# Side-chain changes in a minibinder against RsfS

The ribosomal silencing factor RsfS, here from Bacillota, is a bacterial protein that keeps the two ribosomal subunits from joining. The site addressed here is a largely hydrophobic stretch of beta sheet, bordered by loops and short helices that carry aromatic and acidic side chains. All structures and outcomes below are computed predictions, and none was measured in an experiment.

Target sequence: MENNREKIETILKACDEKKAYSFSVIDISNISTIADYFIICSVNNERQGEAVADEIINKMSKIGVKLIHKEGYQTKRWILLDYGFAVVHIFHKDERYVYDLEKLWSEGTDIDVEDYGIENWN

Starting binder sequence: MTDAEREELDRINAELVRRLERLIDELARLSEELRRRVQRIHDQILERARENPGPRGREFFRMALITLIIFAARLVARNQ

The two are predicted to dock like this:
Amino acid sequence: MENNREKIETILKACDEKKAYSFSVIDISNISTIADYFIICSVNNERQGEAVADEIINKMSKIGVKLIHKEGYQTKRWILLDYGFAVVHIFHKDERYVYDLEKLWSEGTDIDVEDYGIENWN
Amino acid sequence: MTDAEREELDRINAELVRRLERLIDELARLSEELRRRVQRIHDQILERARENPGPRGREFFRMALITLIIFAARLVARNQ
Repeated sequence: MENNREKIETILKACDEKKAYSFSVIDISNISTIADYFIICSVNNERQGEAVADEIINKMSKIGVKLIHKEGYQTKRWILLDYGFAVVHIFHKDERYVYDLEKLWSEGTDIDVEDYGIENWN
Repeated sequence: MTDAEREELDRINAELVRRLERLIDELARLSEELRRRVQRIHDQILERARENPGPRGREFFRMALITLIIFAARLVARNQ
């Protein structure tokens, strides 16, 4: 029994508690043929990005979901967390739209984060 | 970025490309449709990297390739 809703809510709550913003959740299951998600957010500085990543890892561990892989930019301005069912991208605000990551995966379906009880702000 | 940092990143990116090419080859044997989807995203990443030369483009290429490799590796694993 997979409960991706609880896992996604846990990730978004961790991001929100650490004041990440500009959330994007993309359902890429139409591309992968299996339920997969990208979860993307913005932060104002590298220290905040690390705090967001650490809180996600802590909360996910408490519900028994293990981190598979973590990548960071040299400057920690783009952090990637791989959870299998989802990949989380944490961007410094100055990098968020330079790379236009969402456009590379535009065949996916955008999900309104307010469906998960999170206020989305810029 | 120093010349040494640029050369190391180019080496890392070359290795990532080889890993992705191996995954694309495996997908070709499993599903031509999935191979095409992964190849299209790879081509878009290459185009975006060319539009952004220098250190930022190289780092974009690295992180975007890693994202696609994760996705492609999952496709291979789930279709065996």

The binder was a helical protein of 80 residues. Its third helix lay across the target's sheet, meeting Phe38, Trp78, Leu80 and His89, while its second helix reached the target's Ile31, Leu104 and Trp105. Each trial made one mutation in the best design so far and was compared with that design. A mutation was carried forward only if it ranked higher.

Trial 1. R48Q, in helix 2, left the ranking about the same. The binder's Arg48 had hydrogen-bonded to the backbone of target Tyr99 and rested against target Leu104. Glutamine instead touched target Asp100 and bonded to its backbone. One backbone hydrogen bond may simply have stood in for another.

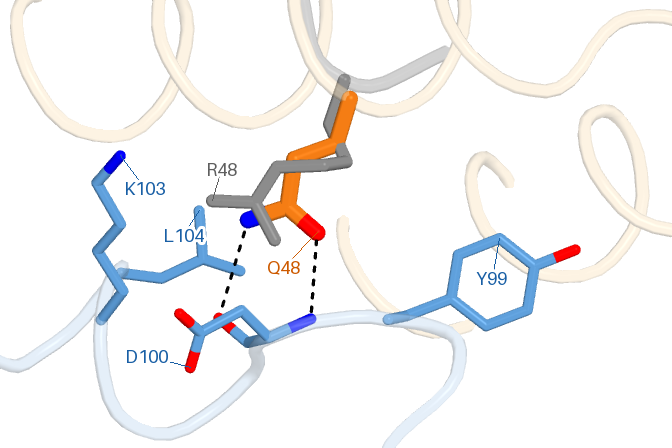
R48Q is shown with the old side chain in gray, the new one in orange, and target Tyr99, Asp100, Lys103 and Leu104 in blue. Dashes in these pictures mark polar contacts in a single prediction; only those that persist from model to model count as bonds in the text.

Trial 2. With R37L, also in helix 2, predicted binding was essentially unchanged. Leucine kept the contact with target Ile31 but could not make the arginine's hydrogen bonds to the backbone of target Asn30 and Ile31. The binder's Phe71 also lost touch with that isoleucine. These backbone bonds apparently added little on balance.

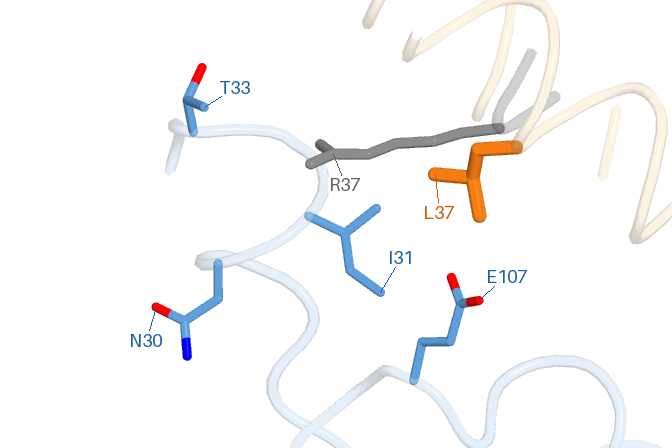
R37L is shown beside target Asn30, Ile31, Thr33 and Glu107.

Trial 3. R74V, in helix 3, ranked far lower. The binder's Arg74 had formed a salt bridge with target Asp36 and a hydrogen bond to the backbone of target Gly84. Valine, short and uncharged, only grazed those residues. Several contacts shifted elsewhere, but the likeliest cause was the loss of a long, positive side chain suited to this acidic edge of the site.

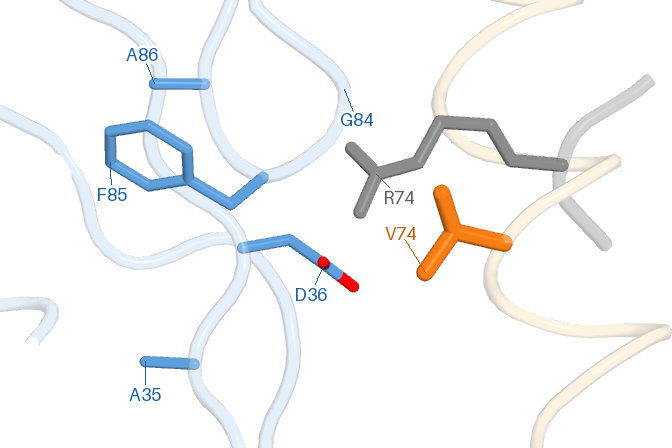
R74V is shown with target Ala35, Asp36, Gly84 and Phe85.

Trial 4. The predicted effect of I66V, in helix 3, was neutral. Valine lay against target Glu71 as isoleucine had, suggesting that the extra carbon was dispensable. A backbone hydrogen bond from the binder's Arg56 to target Tyr99 disappeared without evident cost.

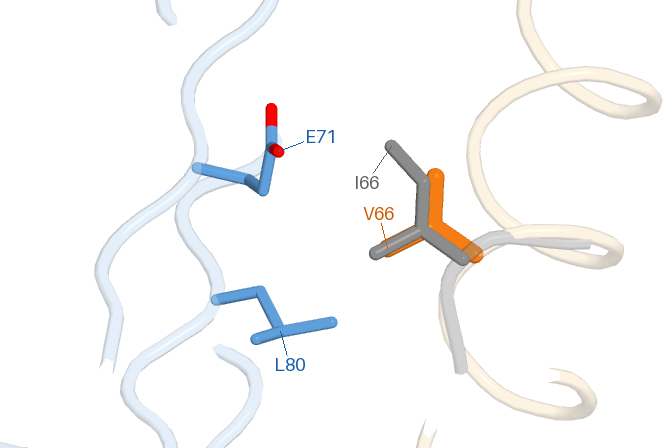
I66V is shown next to target Glu71 and Leu80.

Trial 5. R48F ranked about level with the starting design, still the best so far. The new ring leaned on target Tyr99, giving up the arginine's backbone hydrogen bond and its contact with target Leu104. Nearby, the binder's Arg56 traded its hydrogen bond to target Tyr99 for a packing contact, and binder Phe60 reached target Leu101. Added packing may have offset the lost polar bonds.

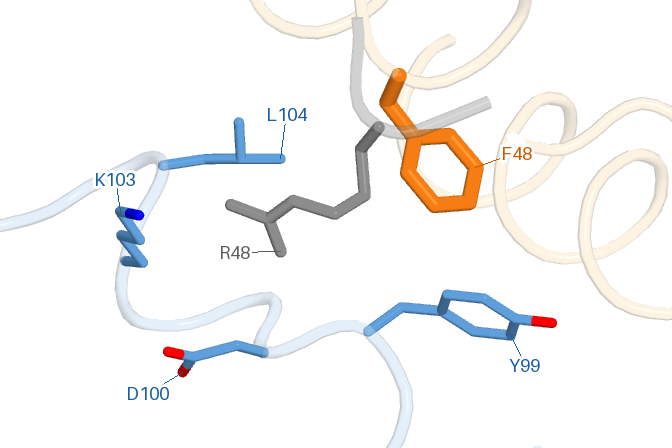
R48F is shown with target Tyr99, Asp100, Lys103 and Leu104.

Trial 6. E26Q, in helix 1, ranked higher and was carried forward. Neither glutamate nor glutamine at this position made lasting contact with the target, although the binder's Arg37 gained a salt bridge with target Glu107. Removing a negative charge might help against an acidic partner, but no direct contact explains the result.

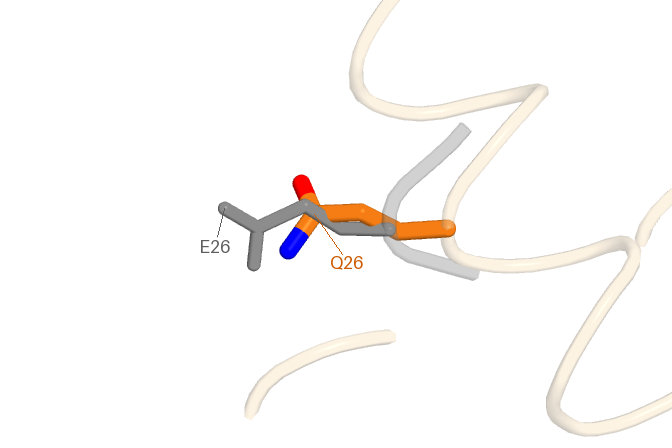
E26Q is shown on the binder, with no target residue near enough to be drawn.

Trial 7. I66H made no appreciable difference to predicted binding relative to the E26Q design. Histidine stayed against target Glu71 and added a hydrogen bond to it. Such a bond competes with water and may bring little net gain. Together with the valine result, this suggested a tolerant position, and isoleucine stayed.

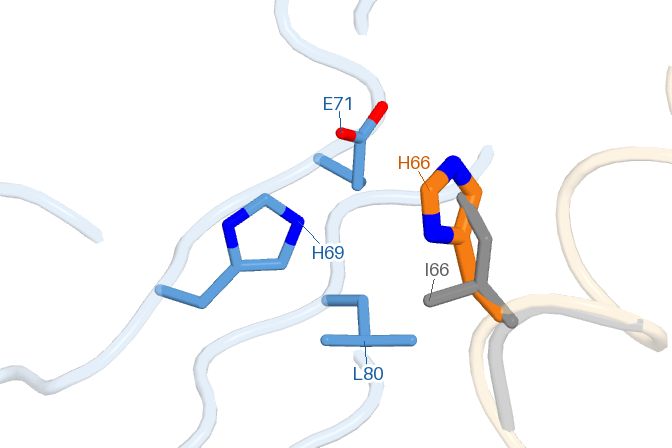
I66H is shown beside target His69, Glu71 and Leu80.

Trial 8. Predicted binding was weaker with F71M, in helix 3. The binder's Phe71 had sat among target Ile28, Ile31, Ser32 and Trp105. Methionine reached all of these except Ser32, and the binder's Gln44 lost contact with target Leu104. A flexible chain probably filled this space less well than a flat, rigid ring.

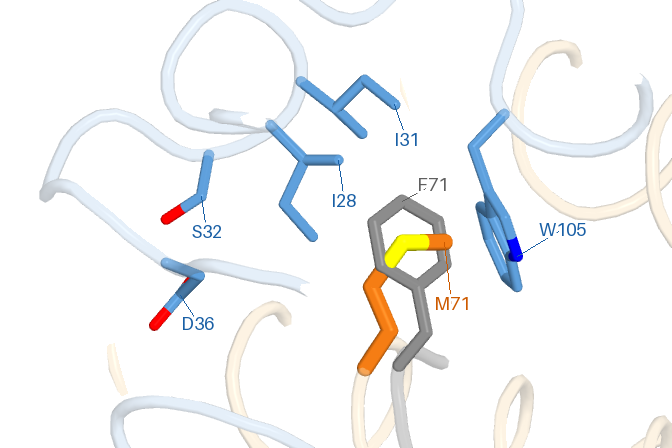
F71M is shown among target Ile28, Ile31, Ser32 and Trp105.

Trial 9. I70A, in helix 3, was expected to reduce affinity. The binder's Ile70 had rested on Asp82 in the target's sheet, which alanine hardly reached. Binder Ile66 picked up a contact with target Leu80, but this apparently did not make up for the surface left uncovered by the smaller side chain.

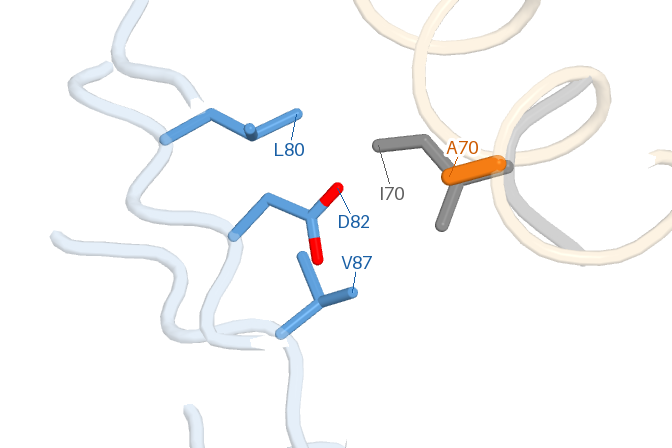
I70A is shown with target Leu80, Asp82 and Val87.

Trial 10. L68F, in helix 3, had a negative predicted effect. Both leucine and phenylalanine touched target Trp105, so the visible losses lay elsewhere: the binder's Thr67 parted from that tryptophan, and its Arg74 lost the salt bridge with target Asp36. The larger ring may have disturbed how the helix sat on the target.

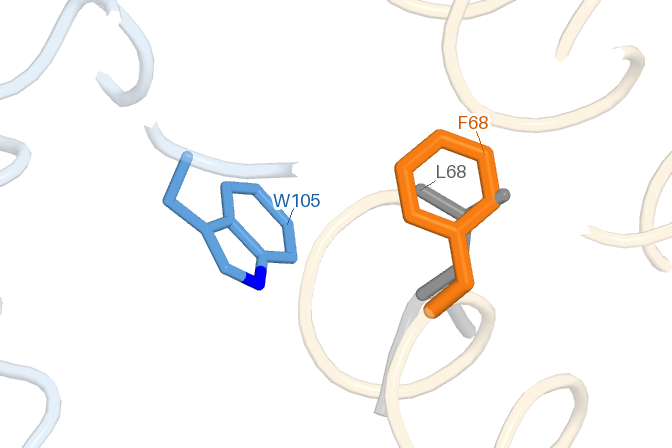
L68F is shown next to target Trp105.

Trial 11. With R74L, predicted binding was much weaker. Leucine still touched target Asp36, but the salt bridge, the hydrogen bond to the backbone of target Gly84 and the contact with target Ile34 were gone. Hydrophobic contacts elsewhere were both gained and lost. Since valine had fared similarly, nonpolar bulk seemed a poor substitute for the arginine's charge and hydrogen bonding.

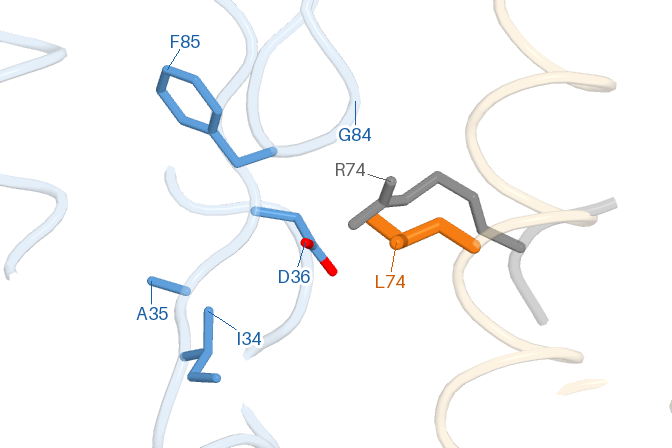
R74L is shown with target Ile34, Ala35, Asp36 and Gly84.

Trial 12. F71Y was expected to enhance affinity, and it joined E26Q in the best design so far. Tyrosine kept a ring against target Ile28 and Trp105, and exchanged contacts with target Ile31 and Ser32 for packing and a hydrogen bond with target Asn30. Among other shifts, the binder's Arg37 also bonded to that asparagine, and its Arg78 formed a salt bridge with target Asp36. Set beside the methionine result, this suggested that the position suits an aromatic ring, especially one with a polar tip for the neighboring target loop.

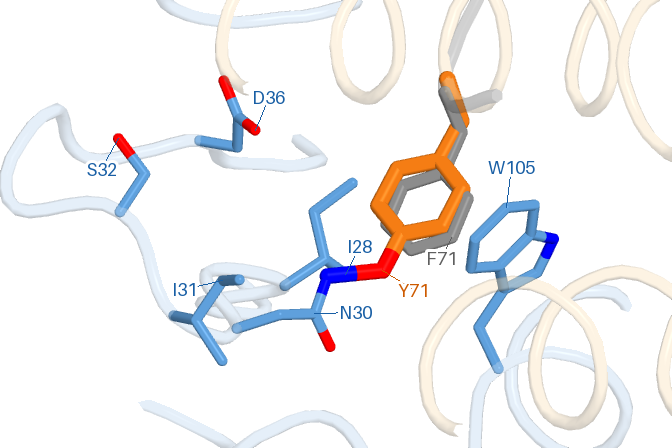
F71Y is shown among target Ile28, Asn30, Ile31, Ser32 and Trp105.

Trial 13. E33K, in helix 2, ranked about the same as the E26Q+F71Y design. Glutamate and lysine each only brushed target Ile31, and no other contacts changed. The position seemed too peripheral for even a charge reversal to matter.

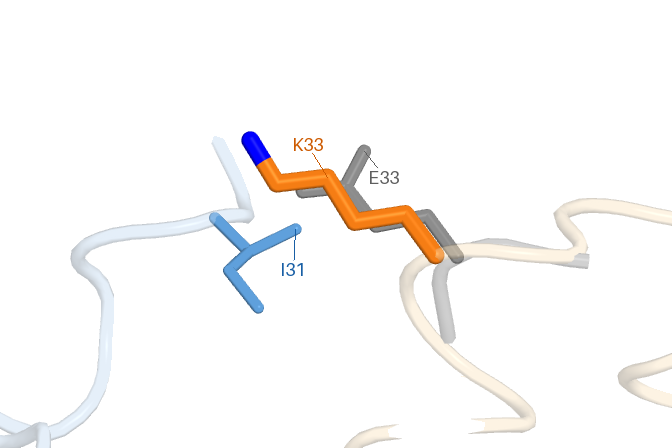
E33K is shown near target Ile31.

Trial 14. L34V, the next position along helix 2, had a neutral predicted effect. The binder's Leu34 had made only glancing contact with target Asn30, and valine made none that persisted. There was probably little interaction to lose.

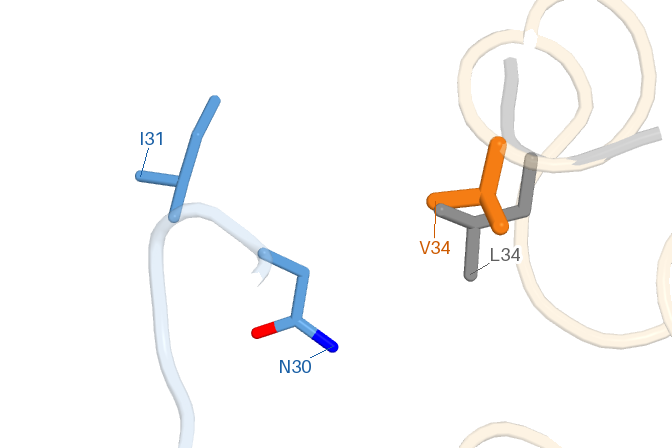
L34V is shown near target Asn30 and Ile31.

Trial 15. The design with E59R, in helix 3, ranked lower. The binder's Glu59 had lain against target Thr75, which arginine scarcely met. Farther away, binder Arg37 and Tyr71 both lost their hydrogen bonds to target Asn30. These losses may have outweighed new contacts from helix 2 to target Asp100 and Leu104, though the contacts do not show how the change spread so far.

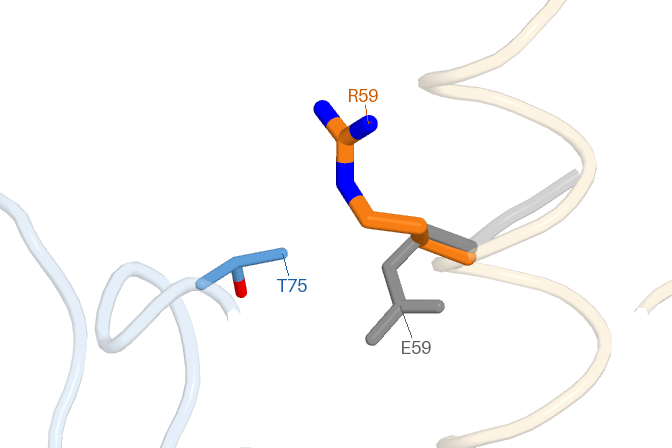
E59R is shown beside target Thr75.

Trial 16. Predicted binding held steady with Q44A, in helix 2. In the best design so far, the binder's Gln44 only skimmed target Leu104, and alanine did the same. With nothing else changing, the amide appeared to contribute little.

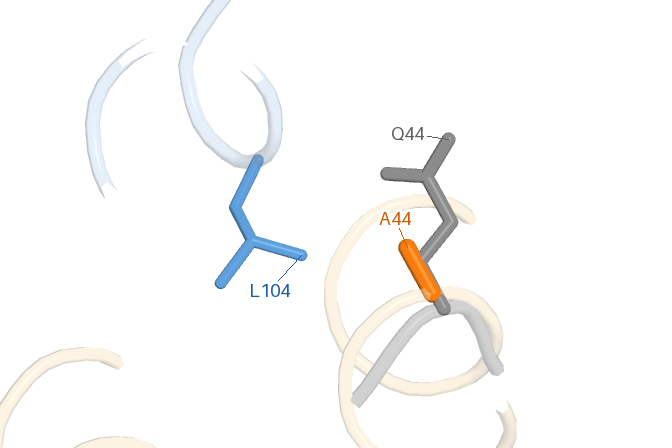
Q44A is shown next to target Leu104.

Trial 17. R48W was expected to leave affinity about where it was. Tryptophan kept the contact with target Tyr99 but not the one with target Leu104, which also lost the binder's Phe60 and gained its Gln44. Arginine, glutamine, phenylalanine and tryptophan had now all proved comparable at binder position 48, pointing to little preference for size or charge.

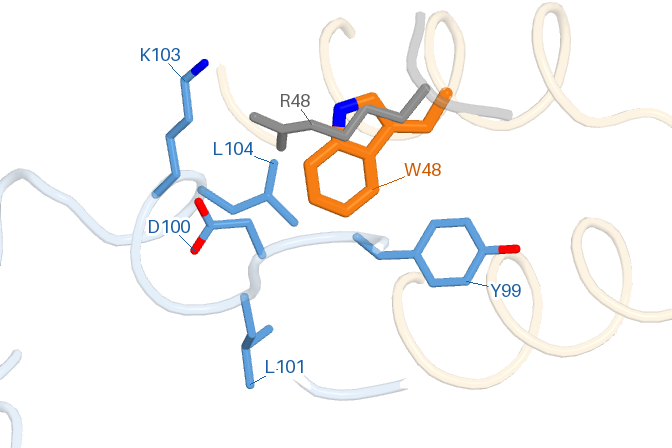
R48W is shown with target Tyr99, Asp100, Leu101 and Leu104.

Trial 18. T67I, in the middle of helix 3, had a large negative predicted effect. The binder's Thr67 had nestled among target Phe38, His89 and Trp105. Isoleucine kept these neighbors and added target Trp78 and Leu80, while binder Arg37 and Tyr71 lost their hydrogen bonds to target Asn30. The bigger side chain may have crowded the center of the interface, or the threonine hydroxyl may have suited the nearby histidine. Touching more of the target did not mean a better fit.

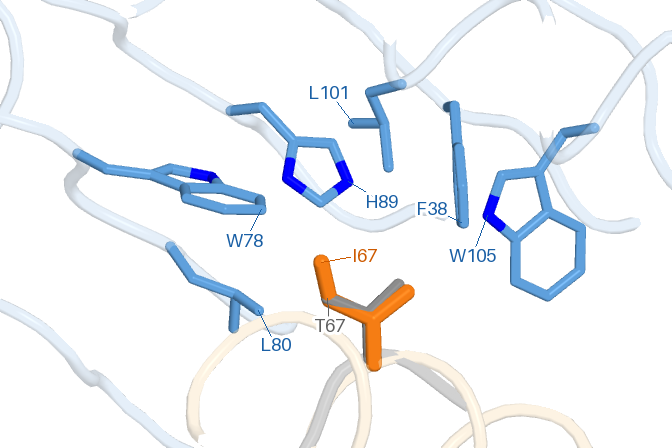
T67I is shown among target Phe38, Trp78, Leu80, His89 and Trp105.

Trial 19. Predicted binding was stronger with F60A, in helix 3, and the mutation was kept. The binder's Phe60 had touched target Trp78, Tyr99 and Leu104, whereas alanine met only Tyr99. Binder Ile41 and Gln44 now reached target Leu104, and binder Ile45 moved from that leucine to target Tyr99. The binder's Asn52 lost contact with that tyrosine, and its Arg56 lost a salt bridge with target Glu95. Removing the ring plausibly let helix 2 settle against the target well enough to outweigh these losses.

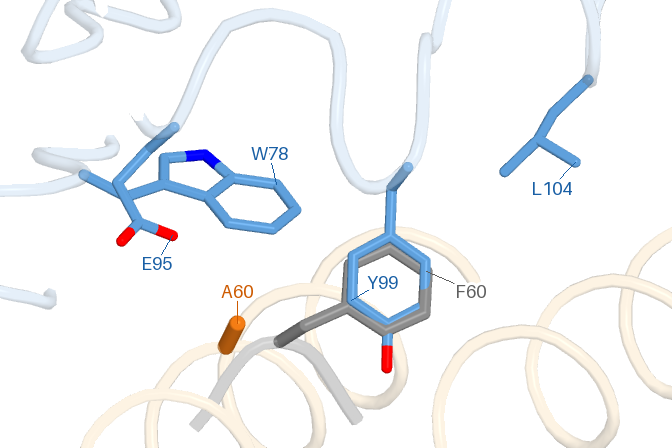
F60A is shown with target Trp78, Glu95, Tyr99 and Leu104.

The best design overall was E26Q+F60A+F71Y. It ranked far higher than the start, and its interface was predicted with confidence.

Final binder sequence: MTDAEREELDRINAELVRRLERLIDQLARLSEELRRRVQRIHDQILERARENPGPRGREAFRMALITLIIYAARLVARNQ

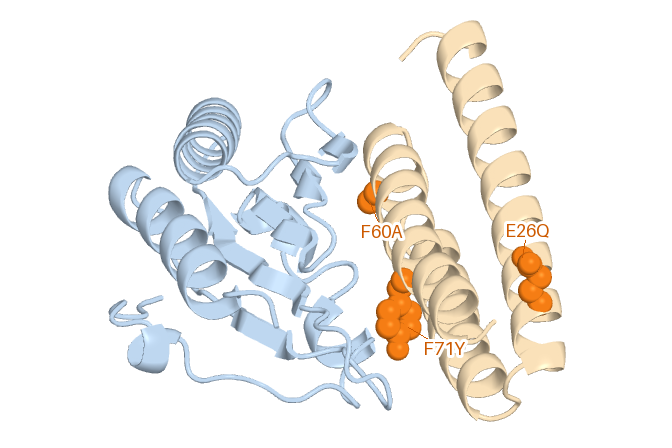
The whole final complex is shown with the target in pale blue, the binder in pale orange, and the side chains of E26Q+F60A+F71Y as orange spheres.

Against this target, the predictions favor a binder whose third helix fits the sheet closely without excess bulk. At the center, that means a compact threonine at binder position 67, facing target Phe38, His89 and Trp105. Beside it, they favor leucine at 68 against target Trp105 and isoleucine at 70 over target Leu80 and Asp82. A small alanine is preferred at binder position 60, where it appears to leave room for helix 2 to meet target Tyr99 and Leu104.

Toward the loops, the predictions favor side chains that can make polar bonds. Binder position 71 does best with tyrosine, which offers a ring to target Ile28 and Trp105 and a hydrogen bond to target Asn30. Binder position 74 calls for arginine, which bonded to the backbone of target Gly84 and paired with a target aspartate, Asp36 at the start and Asp82 in the final design, where binder Arg78 engaged Asp36. Away from the interface, glutamine is favored over glutamate at binder position 26, for uncertain reasons.

Binder positions 33, 34, 37, 44, 48 and 66 tolerated the substitutions tried. The changes the predictions argue against are a nonpolar replacement for the binder's Arg74 and isoleucine at 67 above all, followed by phenylalanine at 68, alanine at 70, loss of the ring at 71 and arginine at 59.